We start with an 82-residue minibinder, modelled against a histone deacetylase from Actinomycetes. Every effect I describe rests on how a computer rates a predicted interface, so neither structures nor outcomes are measured.

Here is the target: MNDMRRIVNYPTGQQKPQTTPRPQPLVEAAGGRGLVWYAAYGSNMHADRLAYYIAGGRPPGGARTYPGCRNDRLPERAVPVMLPGLLYFALESLVWTGGIGFYDPEQDGEMPARAYLVTTEQFSDIAAQEMNQEPGADLDLAKVLATGRDQLGPGRYETLVCPGAIDNIPVLTFTAPWRLPDADLNAPSAAYLRSFAFGLAEAHGWSLAQAADYLATRPGAARHWTAAAALEALHETAQPHRTHPARTRNHPDETR

And the starting binder: MLSFEEEIKLVKVLLKLFEYVFSKNPSFEEIKKFVDSFDLPEEVKKSMKEILDELKDFSRYELIFALFFKLEDYEQDLNKKY

A model of the two together, with the target as the first chain:
């Protein structure tokens, strides 16, 4: 008999974006007592999903049984955060169709994310599972904490970034080995946008209109999605032929 | 057990099912009938309906998230392999 559904609740963020925590520059070895903020900007904004990465088990209806972390205690804290940089959409997903989300911390802008307070041991085991590897080996975080970036491998989510610290605890996340200017931009599908909107609602309390405005203006999305079209897709209608707007080049004036 | 081509076909059906549940809020019987309408091997359809039976008491929202998690698992597995 497989594990049952996991339900995990954390406080939803306020609708005061300027009070949402932003990382501060690292002053020194900020990984005090072996803690980090794992910042999720995609599917792991859903705490129930992250819970399988930590506690293990098989989601209802799922084919995969997650090994979980060596330390399987769920995070005591999860907070909404605004990371410096941009979410953008690139490549082509075999599953979702269209572009998928990546983070470039070196761009002007902010990206909403959800930060989970975890041990460095737990972060290493989450990273292994994200990379389809067995958990159990500690990552060497020295380079990413010192320089803000460490490419662990060639995979699309195998580069660590540290945009700073919150409460003197470093913030870490995963992204592509390339930067936005080198990205193969591609518009996300309506179905994929819906997954982000649910995460933004859970983590930040954003309305569908707020999510639509944000998502439609991201590089990769901006020339293919309007805020109105994205909002219509998030509210859903019986119009599946509207899931793939025409592909266009990203225009800087449209992303402000 | 499934070939790559069969797995891709299954994933596309799962995405259509996700969109169907999201857009139409179908009854559980309507979902099973929708699965039967696809050109898939009968053993695959049977497996899908057995999985759906695990979810028979889920609300629409819960079912949407179950399908979302399954699609994300495939995203990780298929795009890593290929």
């Amino acid at each position: 008999m497989n594990d049952m559904r996991r339900i995990v609740n954390y406080p939803t963020g306020q609708q005061k974006p300027q009070t949402t925590p932003r990382p501060q520059p690292l002053v020194e070895a900020a990984g005090g007592r072996g803690l980090v903020w794992y910042a999720a900007y995609g599917s792991n904004m859903h705490a129930d999903r992250l819970a399988y990465y930590i506690a293990g088990g098989r989601p209802p209806g799922g084919a995969r049984t997650y090994p979980g972390c060596r330390n399987d205690r769920l995070p005591e804290r999860a907070v909404p955060v605004m990371l410096p940089g941009l979410l953008y959409f690139a490549l082509e997903s075999l599953v979702w169709t269209g572009g998928i989300g990546f983070y470039d911390p070196e761009q002007d802008g902010e990206m909403p994310a959800r930060a989970y307070l975890v041990t460095t041991e737990q972060f290493s085991d989450i990273a292994a599972q994200e990379m389809n590897q067995e958990p159990g080996a500690d990552l060497d975080l020295a380079k990413v904490l010192a320089t803000g970036r460490d490419q662990l491998g060639p995979g699309r989510y195998e580069t660590l970034v540290c945009p700073g610290a919150i409460d003197n605890i470093p913030v870490l996340t995963f992204t592509a080995p390339w930067r936005l200017p080198d990205a193969d931009l591609n518009a996300p599908s309506a179905a994929y946008l819906r997954s982000f909107a649910f995460g933004l609602a859970e983590a930040h309390g954003w309305s569908l209109a707020q999510a639509a405005d944000y998502l439609a203006t991201r590089p990769g999305a901006a020339r293919h999605w309007t805020a109105a079209a994205a909002l219509e897709a998030l509210h859903e209608t019986a119009q599946p032929h509207r899931t793939h707007p025409a592909r266009t080049r990203n225009h800087p004036d449209e992303t402000r | 057990m499934l070939s790559f081509e069969e797995e891709i076909k299954l994933v596309k059906v799962l995405l259509k099912l996700f969109e169907y549940v999201f857009s139409k809020n179908p009854s559980f019987e309507e979902i099973k009938k929708f699965v039967d309408s696809f050109d898939l091997p009968e053993e695959v359809k049977k497996s899908m309906k057995e999985i759906l039976d695990e979810l028979k008491d889920f609300s629409r929202y819960e079912l949407i998230f179950a399908l979302f998690f399954k699609l994300e698992d495939y995203e990780q597995d298929l795009n890593k392999k290929y």

The binder's fourth helix lies along the target, running from target F198 and H46, past R49 and W96, to M131 and E158. Its first helix covers the target loop bearing L94, V95 and W96 and reaches R194 and F198. Its third helix meets another target loop at R58, P60 and G61. We compare each mutant with the parent, meaning the best design so far.

## K80N

Binder K80, at the end of helix 4, forms a salt bridge with target E158, hydrogen-bonds to the M131 backbone and lies against M131 and N132. If you make K80N, predicted binding drops sharply. The mutant has no reliable placement on the target. Asparagine is short and neutral, so it presumably lacks both the reach and the charge for this site.

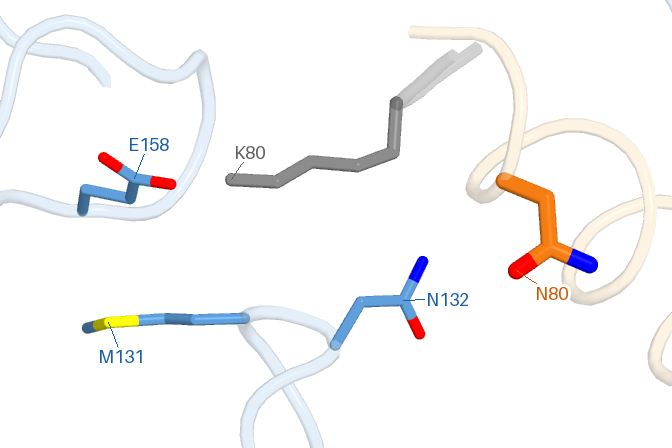
K80N laid onto the parent's pose near target M131, N132 and E158, with the old side chain gray, the new one orange and target residues blue. Here and below, any dashes link polar atoms that lie close in one sampled model; the text goes by what most predictions agree on, which may be fewer bonds.

## F65S

Binder F65, in helix 4, rests on target H46 and F198. F65S probably leaves the modelled binding about as tight as before. Serine makes no lasting contact, and elsewhere binder K80 loses its salt bridge and hydrogen bond while I8 leaves target L94. The contacts don't explain why this costs so little, but they warn us against crediting K80's bonds alone for the previous result.

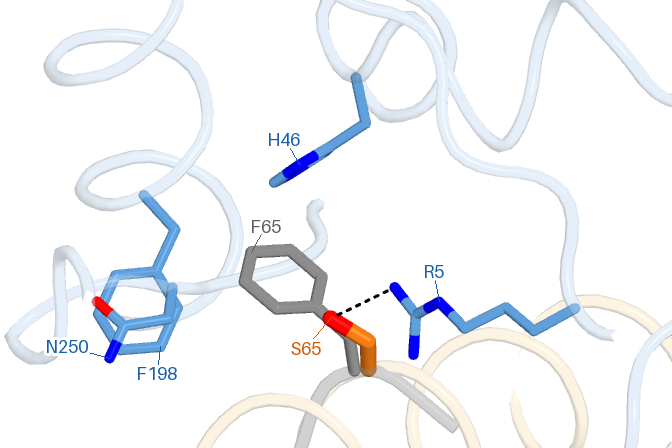
F65S near target H46 and F198.

## E72I

Midway along helix 4, binder E72 sits against target S43, R49 and W96 and hydrogen-bonds to W96. In this binder, E72I greatly reduces predicted binding. No convincing complex emerges. Isoleucine's side chain cannot hydrogen-bond, and it likely suits this partly polar spot poorly.

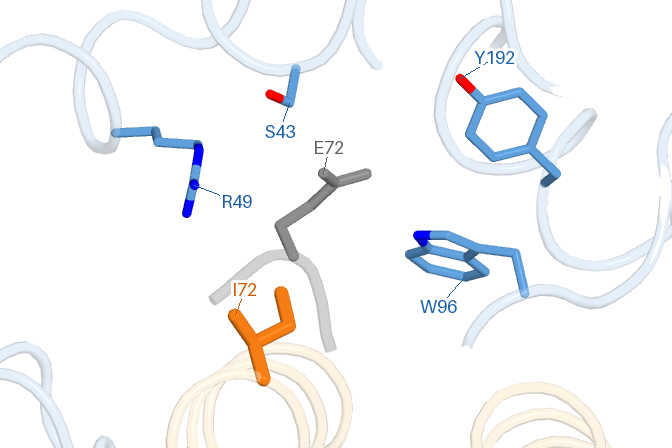
E72I laid onto the parent's pose among target S43, R49 and W96.

## E75N

One turn further on, binder E75 hydrogen-bonds to target S93 and leans on V95 and W96. The E75N mutant's computed affinity appears far lower than the parent's. Its position on the target becomes uncertain. Asparagine is still polar, but being shorter and uncharged, it may fail to reach S93 while covering the neighboring hydrophobic residues.

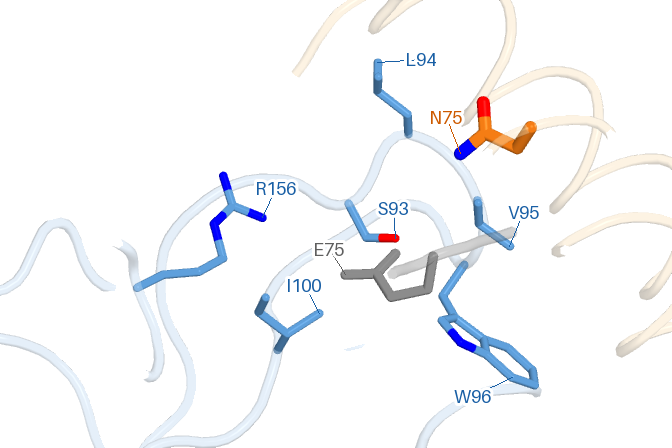
E75N laid onto the parent's pose beside target S93, V95 and W96.

## V11R

Over in helix 1, binder V11 touches target V95. Here's my read on V11R: a large predicted loss of affinity. Arginine still touches V95, and binder L78 picks up target L94, but binder K70 and K80 lose their hydrogen bonds to the target backbone and E75 comes off W96. A long, charged side chain on this hydrophobic patch may disturb how helix 4 sits.

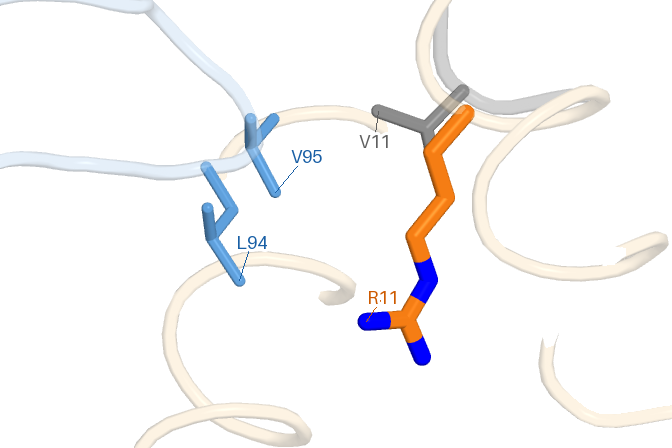
V11R beside target L94 and V95.

## F69V

Binder F69, in helix 4, lies against target D48 and R49. The prediction for F69V is much weaker binding. We get no trustworthy arrangement of the two proteins. Valine stays hydrophobic, but it probably cannot span the surface that the flat ring covers.

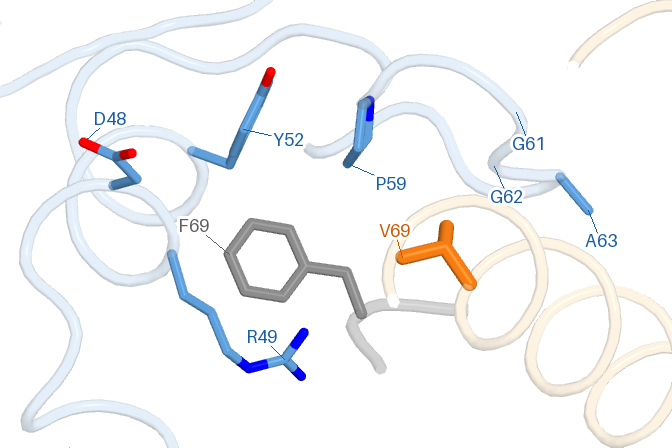
F69V laid onto the parent's pose near target D48, R49 and Y52.

## F69H and L78D

This mutant pairs F69H, at that same contact with target D48 and R49, with L78D, where the helix 4 leucine only grazes target L94 and V95. Make both edits, and expected binding falls steeply. Again the binder finds no definite placement. Histidine is a smaller, more polar ring, and aspartate puts a charge near hydrophobic residues. Either could be responsible.

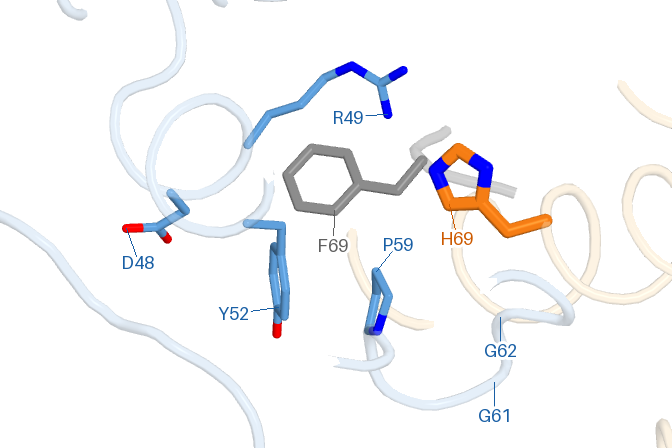
F69H laid onto the parent's pose near target D48, R49 and Y52.

## E72A

Now we trim binder E72, with its hydrogen bond to target W96 and its contacts with S43 and R49, to alanine. E72A likely leaves the binder holding on far less tightly in the prediction. No dependable complex forms. Alanine is too small to crowd anything, which suggests that the glutamate itself contributes something.

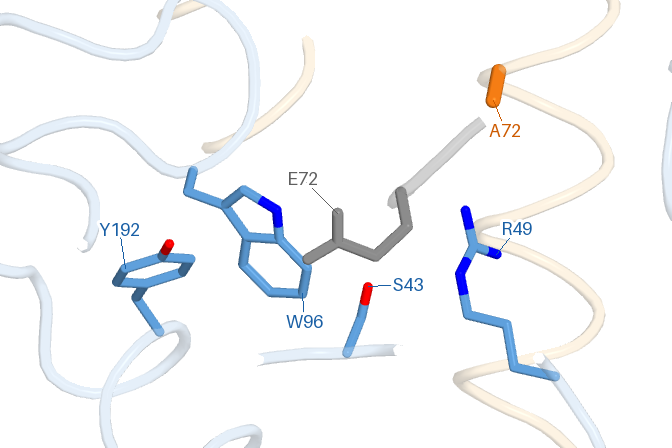
E72A laid onto the parent's pose among target S43, R49 and W96.

## E72Q

Glutamine offers target S43, R49 and W96 nearly the same shape as binder E72, without the charge. In this binder, E72Q cuts predicted binding severely. The docking is again uncertain. Since glutamine can still hydrogen-bond, I infer that the negative charge matters, perhaps because target R49 is close.

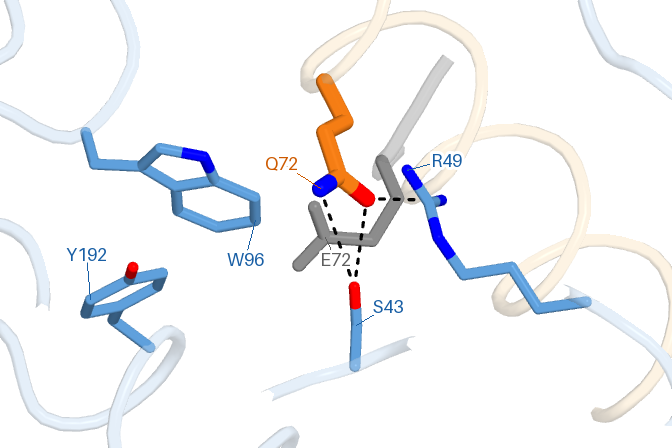
E72Q among target S43, R49 and W96.

## F68I

Binder F68, in helix 4, contacts target S43, H46, W96 and S195. The F68I mutant's predicted affinity looks higher than the parent's. Isoleucine keeps only W96 and S195, and binder E75 loses W96. However, binder F22 gains target L234, binder Y61 gains F198, and binder Y74 gains V95. A smaller hydrophobic side chain may let the surrounding surface settle closer. This mutant becomes the parent.

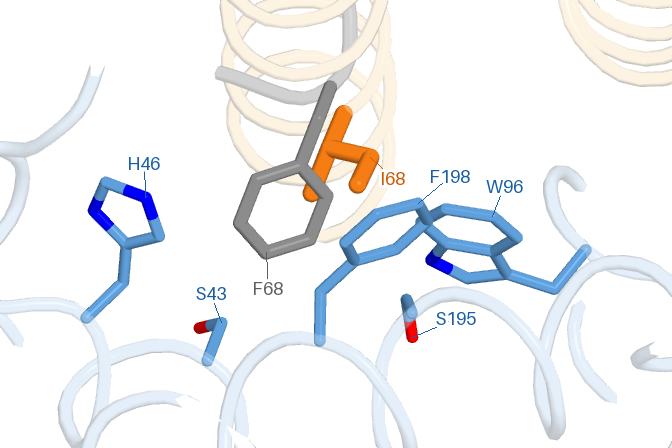
F68I among target S43, H46, W96 and S195.

## K9E

Binder K9, in helix 1, has no consistent contact with the target. My read on K9E is a gain in predicted affinity. Glutamate makes no steady contact either, and the only addition is binder E54 resting against target G61. The charge reversal might act at a distance or within the binder, but the contacts don't tell us. We carry K9E forward alongside F68I.

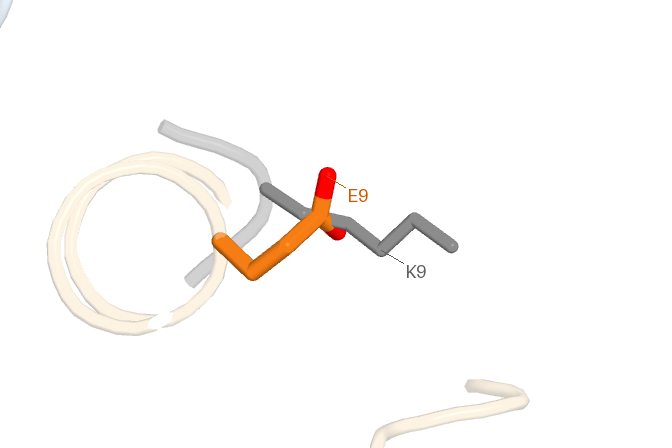
K9E, with no target residue close enough to be drawn.

## E72R

In the current parent, binder E72 touches target S43 and hydrogen-bonds to W96. E72R is computed to weaken binding drastically. The mutant cannot be placed with confidence. Arginine adds bulk and a positive charge near target R49, and it removes the acid that this site seems to need.

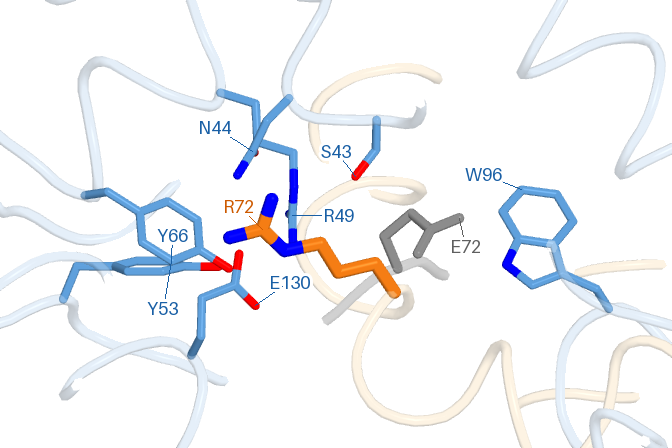
E72R laid onto the parent's pose near target S43, R49 and W96.

## F22Y and E72K

Binder F22, in helix 1, nestles against target R194, F198 and L234, while E72 meets S43 and W96. If you make F22Y and E72K together, predicted binding goes far down. No clear binding arrangement survives. Given the other edits at position 72, the lysine could well account for this, so we cannot judge the tyrosine.

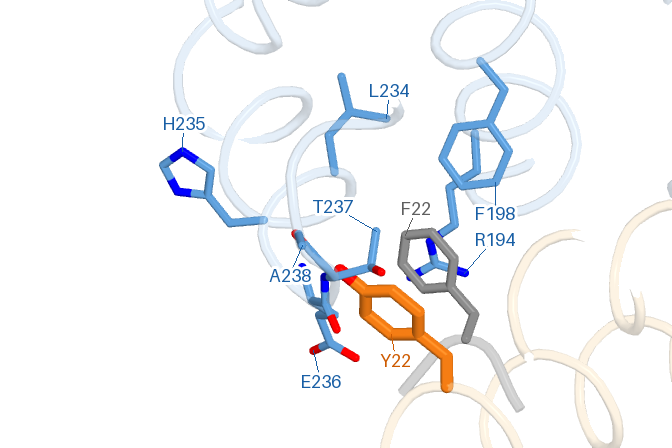
F22Y laid onto the parent's pose near target R194, F198 and L234.

## Y61D and K70I

Both edits are in helix 4. Binder Y61 has no stable target contact in this parent, while K70 touches target G61 and hydrogen-bonds to its backbone. Together, Y61D and K70I probably leave the modelled binding tighter. D61 stays unengaged, and I70 keeps the G61 contact without the hydrogen bond. The binder shifts, bringing its F69 onto target Y52 and its Y74 onto A63. Isoleucine may fit this glycine-rich loop well, and both edits make the binder more negative, but we cannot divide the credit. Both join the parent.

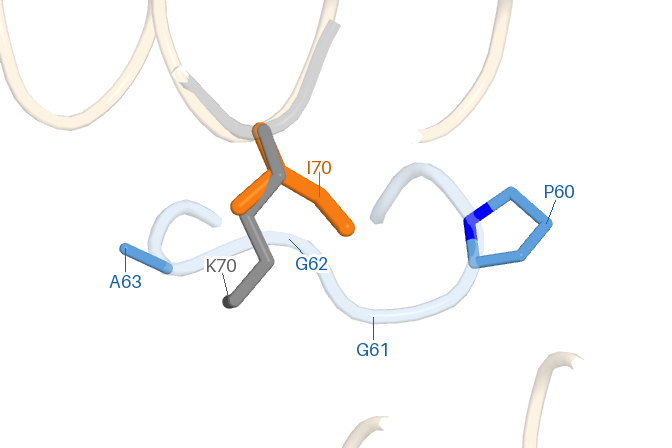
K70I beside target P60, G61, G62 and A63.

## E54D

In helix 3, binder E54 forms a salt bridge with target R58 and both touches G61 and hydrogen-bonds to its backbone. In this binder, E54D does not appreciably alter predicted binding. Aspartate keeps these interactions and adds target P60, while binder F69 loses Y52. Apparently the shorter acid reaches well enough. The parent keeps E54.

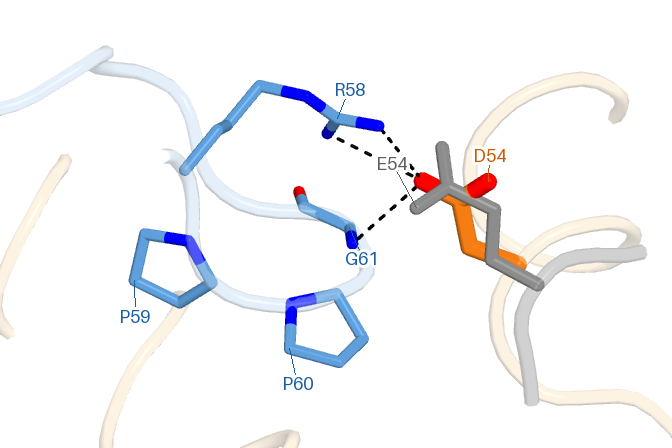
E54D beside target R58, P60 and G61.

## S23A

Binder S23, at the end of helix 1, just brushes target T237 and A238. The S23A mutant's computed affinity seems about equal to the parent's. Alanine skims target E236 and T237, and binder Y82 loses target L94. The hydroxyl likely does little at this edge, and the parent stays as it is.

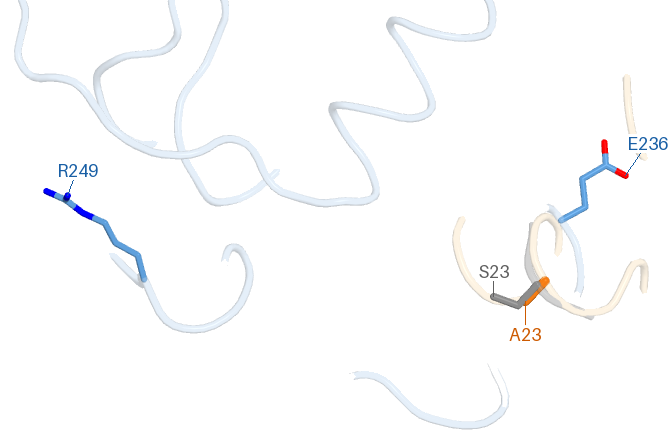
S23A near target E236 and R249.

## What this target wants

The best design carries F68I, K9E, Y61D and K70I. Its predicted binding is far stronger than the starting design's, and its interface is modelled with confidence.

Here is its sequence: MLSFEEEIELVKVLLKLFEYVFSKNPSFEEIKKFVDSFDLPEEVKKSMKEILDELKDFSRDELIFALIFILEDYEQDLNKKY

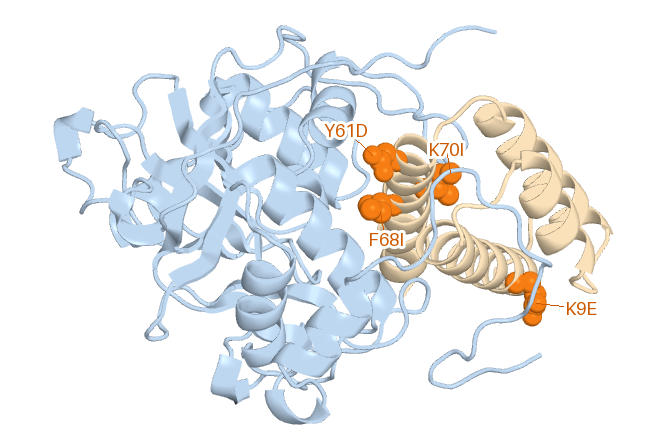
The whole final complex, with the target pale blue, the binder pale orange and the side chains that differ from the start as orange spheres.

The predictions favor a binder anchored by helix 4. The clearest preference is glutamate at binder position 72, by target S43 and W96, where even glutamine falls far short. They also favor the long, charged E75, which in the final design reaches target S93 and R156, and K80, which reaches E158.

For packing, they favor phenylalanine at binder position 69 against target D48, R49 and Y52, isoleucine at 68 against W96 and S195, and a small hydrophobic residue at 11 against V95. Either acid serves at binder position 54, opposite target R58. E9 helps without a steady contact, and D61 and I70 are supported only as a pair. Binder positions 65 and 23 tolerate the small residues tried.

What the predictions tell us to avoid is removing or reversing the charge at binder position 72, swapping E75 or K80 for asparagine, shrinking F69 to valine, or putting arginine against target V95.